Scientist: The target is a DUF2225 domain-containing protein from Bacillota: MDFLYDNSMGCLFCIKTFKTKKPRLSRLPVRARDTDFYLRYEYVNPYVYEAVVCPHCAMAFTDKFAPLSDRSRAILQDSYIKQAQQEDFSGPRSLEQGIRSLKLALICASLISESPPVFTGLCMRIAWLNRELGNQAEELQFLKRAYDAYAYIYSEVRFDEFKISESNLLHMLAELSCRLNEPDRARKWFGSLFMLNDQDYRFLNEARDRWLDYKETLKK

The starting nanobody, numbered sequentially, is: QVQLQESGGGLVAAGGSLRLSCAASGNLNSFLELGWYRQAPGKERELVASIRKYAFPEYADSVKGRFTISRDNAKNTVYLAMASLKPEDTAVYYCAAISAFRLLPTDPAKIKYQYWGQGTQVTVSS

Predicted complex (target, then binder):
Amino acid sequence: MDFLYDNSMGCLFCIKTFKTKKPRLSRLPVRARDTDFYLRYEYVNPYVYEAVVCPHCAMAFTDKFAPLSDRSRAILQDSYIKQAQQEDFSGPRSLEQGIRSLKLALICASLISESPPVFTGLCMRIAWLNRELGNQAEELQFLKRAYDAYAYIYSEVRFDEFKISESNLLHMLAELSCRLNEPDRARKWFGSLFMLNDQDYRFLNEARDRWLDYKETLKK
Amino acid sequence: QVQLQESGGGLVAAGGSLRLSCAASGNLNSFLELGWYRQAPGKERELVASIRKYAFPEYADSVKGRFTISRDNAKNTVYLAMASLKPEDTAVYYCAAISAFRLLPTDPAKIKYQYWGQGTQVTVSS
């Protein structure tokens, strides 16, 4: 059964079209979900293909990137495009190639000052793929970057602007605090989450179970 | 290729204020992290303050509430505002920048990822 297909798309920077592999998500069963919402698929890991890399100019991006402004194009030209090395991402990808494509997209997002949700999404994907590789040091580094960005979003009270719910944001902050082994932070964020009058009892019960499980690990 | 130049150091009485500046020769967006370090005589270099993308500034415990780091993208300049200075703040202060390309795997023959200025002396008299 073929789990990948060739998709034609246009580059955000150079506007040339190119083909890239995309996963057939309807053919990929989800076997598990981690407590930070990493979905574990069978056969192909679709996160490996989320960042695309233009074979013509090397710009790396996702479908979450905004169109480039003139200023963003100039920064990207001077700080990334001029220095980029041509790499082949056109075929099936290893986990290592997936991580590299996401890191290139993160560099591009940072240079063009993409929105905080785009930045955090890339950090989470890089962390998740490093978890698959067993590279805990790299995973934690990117979970830390994601935590910082989520905390920044929360403090700026920009929920509506970024279309992210307060309960989801608090849940992520609480969960990442656990994974980063920051118990004072975890207590704060779970406390804030439980104070919300959220009607989704399954979601809230999962968070309560997670908090209890984390507290048990602290006793050891 | 990236150059960092500090300015604004000098002699100041205890309780006084100084503002350090760090002019960069490149676009500040090309850096993952920008910061100030200091080294007192006979001591190791220590982080004073840092700015990272989409994060609150971080400060050493010894300077929290007294120092403020900021950046001006139009001037490609990073600042350290220092208030309520103490003799213990006497040190050479260095500006540092870390390239966004540090996110990629290291190639031993390749790109310099960390840049330092020459340093500026701050002396706080009692």

Colleague: All structures and effects on binding here are presumably reasonable guesses from computation, not measurements.

Scientist: What does A100L in the binder's CDR3 do?

Colleague: Predicted affinity falls sharply. Alanine only grazes the target's I107, and the mutant has no reliable pose. The loop as it stands may not accommodate leucine, so the starting design remains the parent.

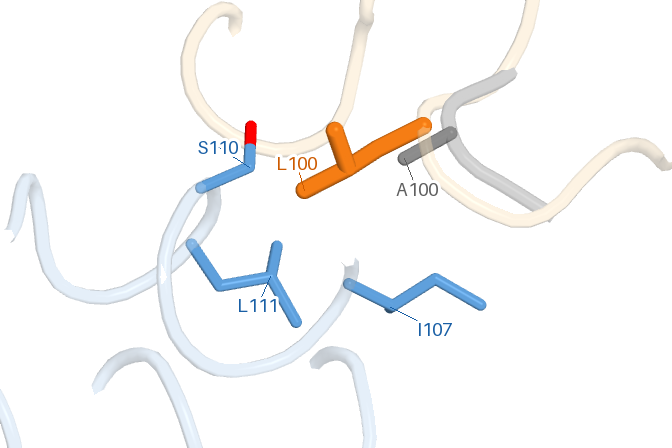
A100L on the parent's pose near target I107, S110 and L111, with the old side chain gray, the new orange and target residues blue. Throughout, dashed lines are the polar contacts of just the one model drawn; the text follows the consensus of the predictions, so the two can differ.

Scientist: And L104W, in the same loop?

Colleague: The calculation strongly disfavors it. The binder's leucine rests against the target's L104 and I107, whereas tryptophan yields no dependable pose. Its large, rigid rings probably fit that hydrophobic patch poorly.

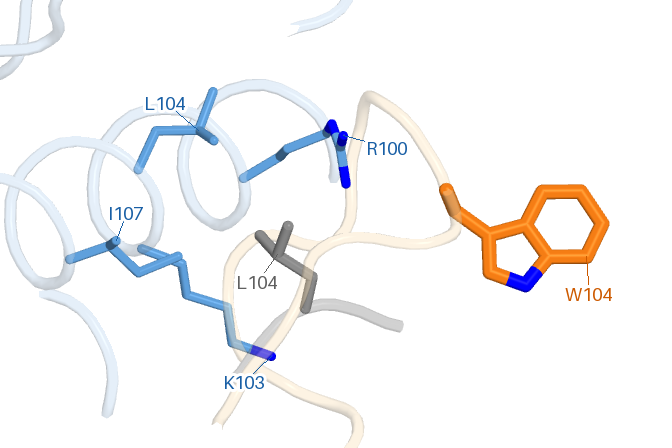
L104W on the parent's pose, with target K103, L104 and I107.

Scientist: What about I111L, further along CDR3?

Colleague: It is predicted to be helpful, and this mutant becomes the parent. Neither side chain touches the target consistently, but the binder's A100 now packs against target I107. Moving the side chain's branch point may subtly reshape the loop.

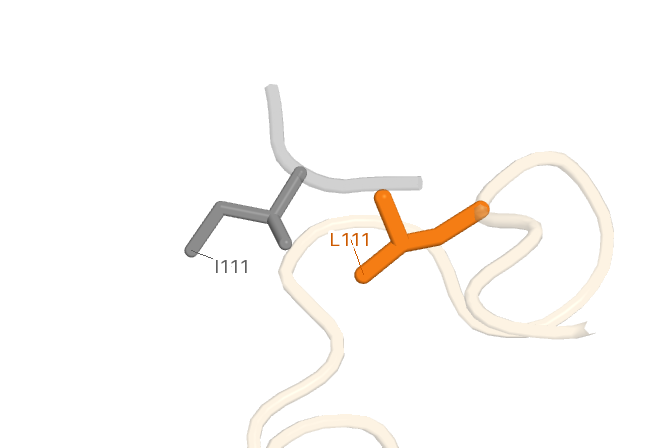
I111L, with the old binder overlaid on the mutant's pose and no target residue close enough to draw.

Scientist: How does F56P in CDR2 fare?

Colleague: Predicted binding is much weaker. Phenylalanine lies against the target's Y152 and S155, and no convincing pose emerges with proline. It removes the aromatic surface and constrains the backbone, and either could be responsible.

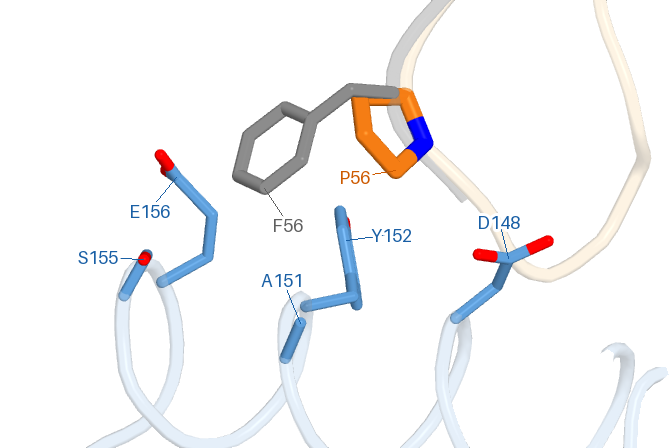
F56P on the parent's pose, with target Y152 and S155.

Scientist: And L103V in CDR3?

Colleague: That is predicted to be very harmful. Leucine packs against target L106 and F142 while its backbone hydrogen-bonds to target K103. Valine leaves the pose uncertain, perhaps because its shorter side chain cannot reach those hydrophobic partners.

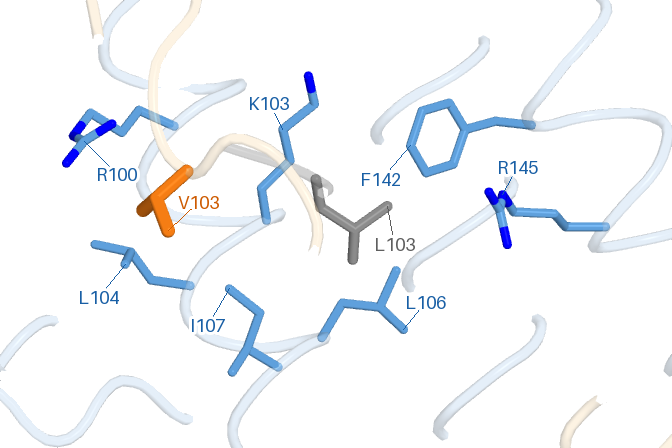
L103V on the parent's pose, with target K103, L106 and F142.

Scientist: What happens with S30D in CDR1?

Colleague: Predicted affinity falls. Serine just brushes the target's L111, while aspartate packs against it and hydrogen-bonds to target S79. However, the binder's L104 loses contact with the target's L104. That loss, or the cost of partly burying a charge, may outweigh the new bond.

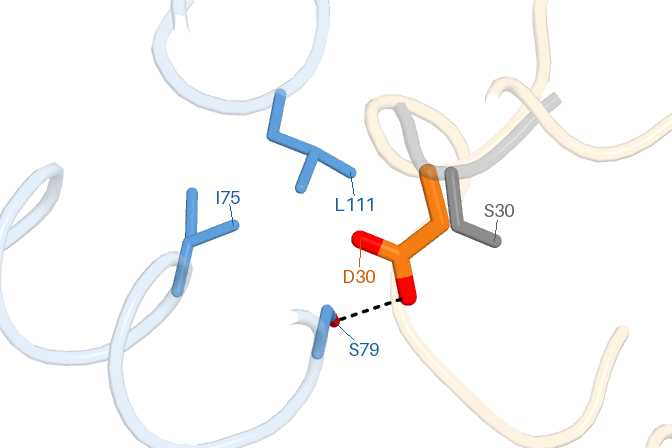
S30D with target I75, S79 and L111.

Scientist: And Y54F in CDR2?

Colleague: It is predicted to be harmless but no better, so tyrosine stays. Tyrosine hydrogen-bonds to the backbone of target E114 and packs against P116, F119 and A149. Phenylalanine loses the bond, keeps the packing and also meets target S115 and Y152. The ring seems to matter more than the hydroxyl.

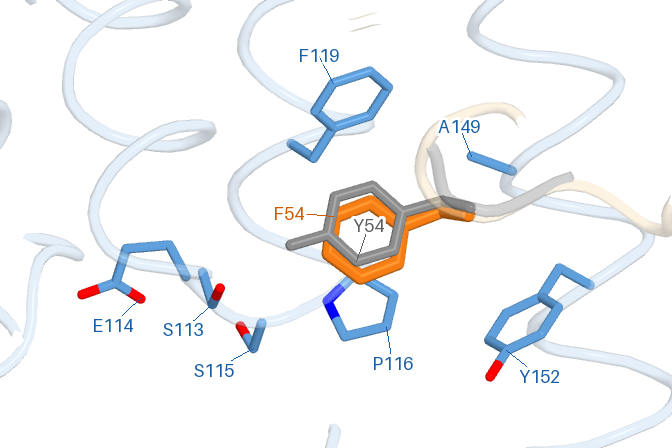
Y54F with target E114, S115, P116, F119, A149 and Y152.

Scientist: What about Y54H?

Colleague: It is predicted to diminish binding greatly, and no trustworthy pose remains. Histidine is aromatic too, but smaller and more polar, so it probably cannot replace tyrosine against the target's P116, F119 and A149.

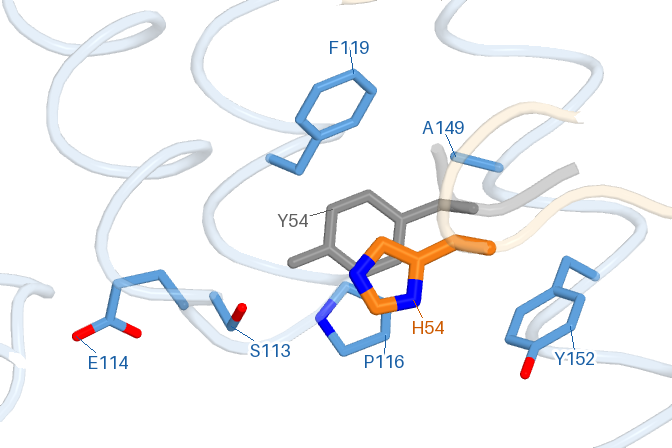
Y54H on the parent's pose, with target P116, F119 and A149.

Scientist: How does F56R do?

Colleague: Predicted affinity drops steeply. The ring's packing on target Y152 and S155 gives way to an unresolved pose. Arginine can stack on aromatic rings, but its failure alongside proline's suggests this spot prefers a broad, uncharged surface.

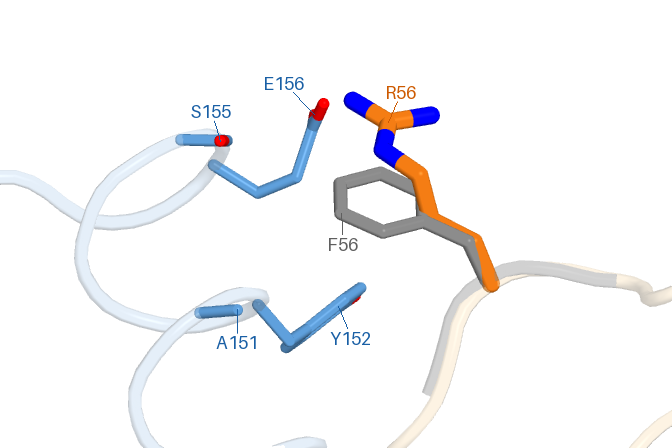
F56R on the parent's pose, with target Y152, S155 and E156.

Scientist: And F101D in CDR3?

Colleague: It is heavily disfavored by the calculation. Phenylalanine packs against target Y80 and I107, whereas aspartate scarcely reaches I107, and the binder shifts. Its N27 and L32 pick up target L111 and R145, but its L103 and L104 lose target L106 and I107. A short, charged side chain apparently unsettles the surrounding hydrophobic cluster.

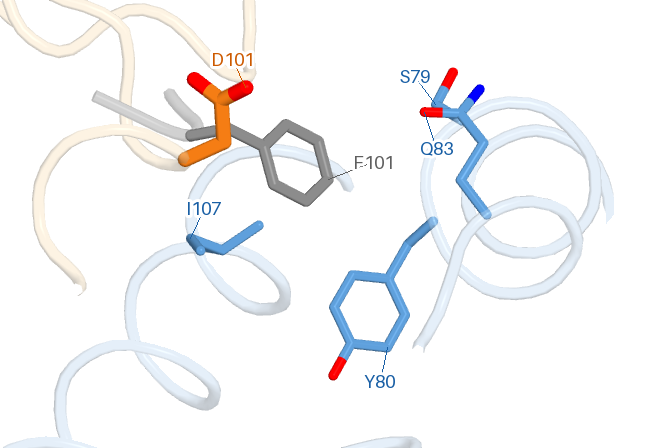
F101D with target Y80, Q83 and I107.

Scientist: What does A100P do?

Colleague: Predicted binding is far weaker. The parent's alanine sits against target I107, and the proline mutant has no credible pose. Proline restricts the backbone and lacks an amide hydrogen, which may distort this stretch of CDR3.

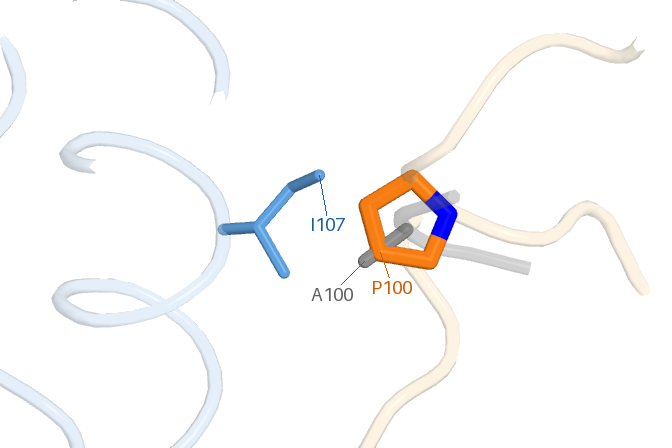
A100P on the parent's pose, with target I107.

Scientist: And Y54K?

Colleague: The change is predicted to be very harmful, with no reliable pose. Lysine puts a flexible, charged chain where tyrosine's ring meets target P116, F119 and A149, presumably a poor match for those nonpolar residues.

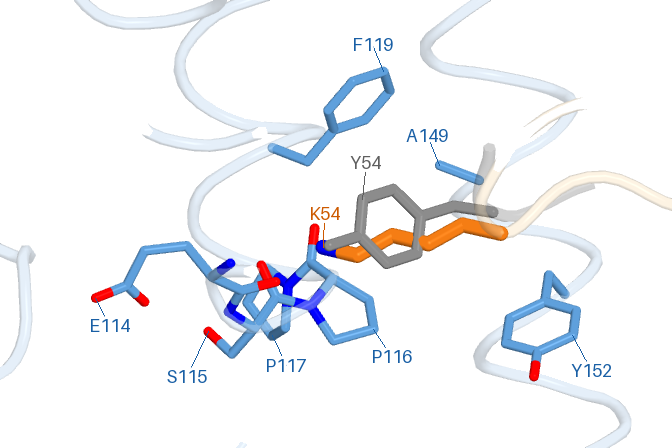
Y54K on the parent's pose, with target E114, P116, F119 and A149.

Scientist: What about P105A in CDR3?

Colleague: It is predicted to boost binding greatly, so the parent now carries I111L/P105A. Proline only skims target K103, and alanine skims K103 and E138. The binder's K53 even loses its hydrogen bond to the backbone of target S110, and its A100 loosens from I107. These contacts don't explain the gain, though removing proline may let the loop settle more comfortably.

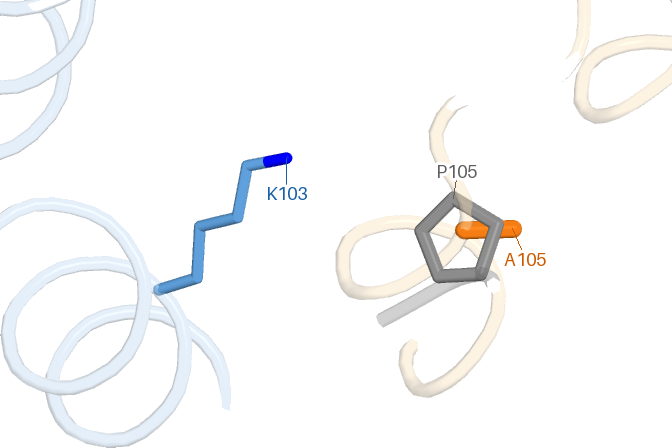
P105A with target K103.

Scientist: And A100L on this parent?

Colleague: Predicted affinity rises, and the change is kept. Where alanine hardly reaches target I107, leucine packs against I107, S110 and L111, covering a largely nonpolar surface. The same change is strongly disfavored in the starting design, so I111L, P105A or both may let the loop accommodate it.

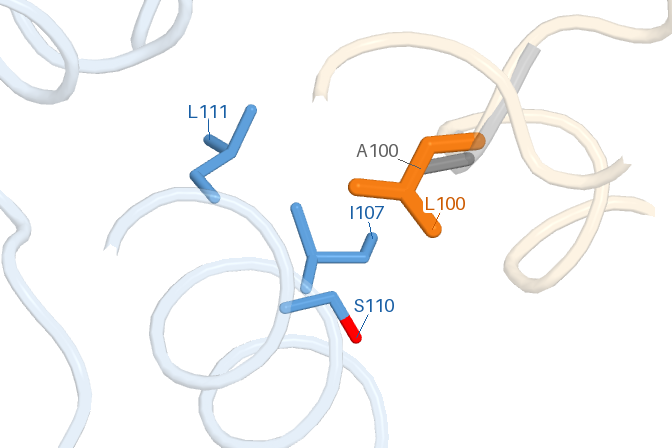
A100L with target I107, S110 and L111.

Scientist: How does Y54R fare?

Colleague: Predicted binding is much weaker. Here tyrosine packs against target P116 and F119 and hydrogen-bonds to the backbone of E114, while its own backbone bonds to that of A149. Arginine gives no dependable pose. As with histidine and lysine, the likely problem is losing a large hydrophobic ring.

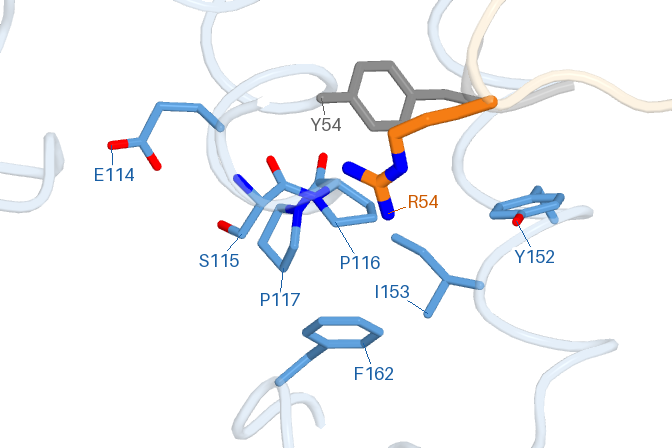
Y54R on the parent's pose, with target E114, P116 and Y152.

Scientist: What about L32E in CDR1?

Colleague: Predicted affinity is essentially unchanged, so leucine stays. Leucine packs against the target's R145, and glutamate forms a salt bridge with it instead. The charges are complementary, but their attraction may only repay the lost packing and the cost of shedding water.

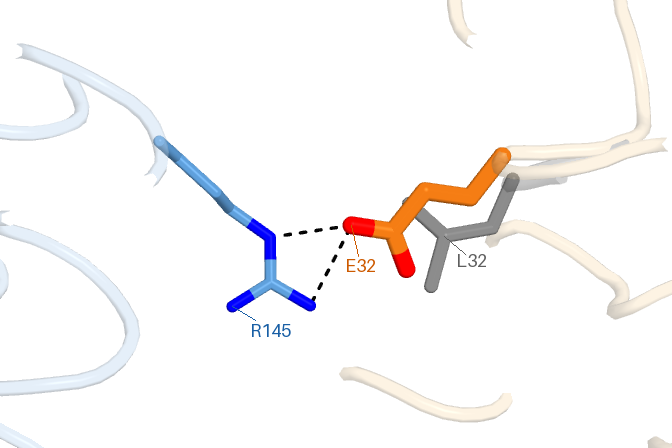
L32E with target R145.

Scientist: And F101W?

Colleague: It is predicted to be neutral, and the parent keeps phenylalanine. Tryptophan retains the packing on target Y80 and I107, extends it to Q83 and A84, and hydrogen-bonds to Q83. The binder's Y54 gains packing on target A149, while its N27 loses target I75. A larger ring evidently fits, but extra contacts need not bring a predicted gain.

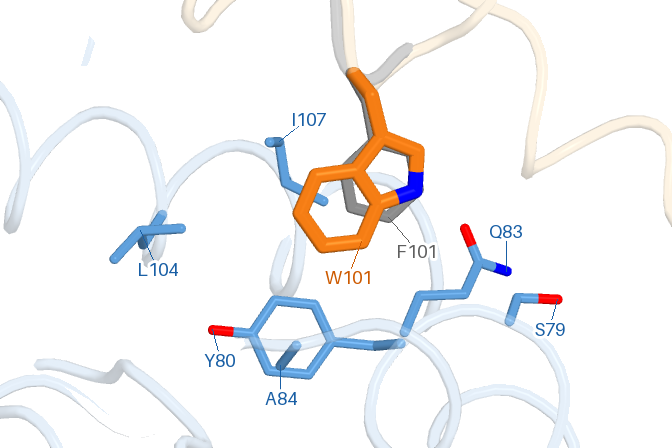
F101W with target Y80, Q83, A84 and I107.

Scientist: Which design is best overall?

Colleague: The one carrying A100L/P105A/I111L, with a confidently modelled interface and much stronger predicted binding than the start: QVQLQESGGGLVAAGGSLRLSCAASGNLNSFLELGWYRQAPGKERELVASIRKYAFPEYADSVKGRFTISRDNAKNTVYLAMASLKPEDTAVYYCAAISLFRLLATDPAKLKYQYWGQGTQVTVSS

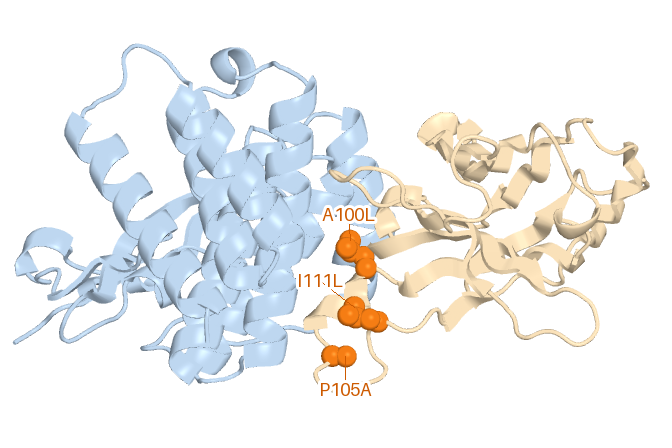
The final complex, with the target pale blue, the binder pale orange and side chains that differ from the start as orange spheres.

Scientist: So what does this target want from a binder?

Colleague: The predictions favor well-fitted hydrophobic side chains against its helices. In CDR3, that means an aromatic ring at 101 against target Y80 and I107, leucine at 103 against target L106 and F142, and leucine at 104 against target L104 and I107. Leucine at 100 adds packing, but is favored only in the loop that already has alanine at 105 and leucine at 111.

In CDR2, they favor tyrosine or phenylalanine at 54, against target P116 and F119, and phenylalanine at 56, against target Y152 and S155. Polar contacts accompany this packing: the binder's N29 and K53 hydrogen-bond to target S113, its R52 pairs with target D148, and its K110 with target E138. No mutant tests those positions. At 32, leucine and glutamate suit target R145 about equally.

The predictions argue against charged side chains at 54, 56 and 101, histidine at 54, proline at 56, 100 and 105, and aspartate at 30. They also disfavor shortening the binder's L103 to valine or enlarging its L104 to tryptophan, which suggests that shape matters as much as hydrophobicity.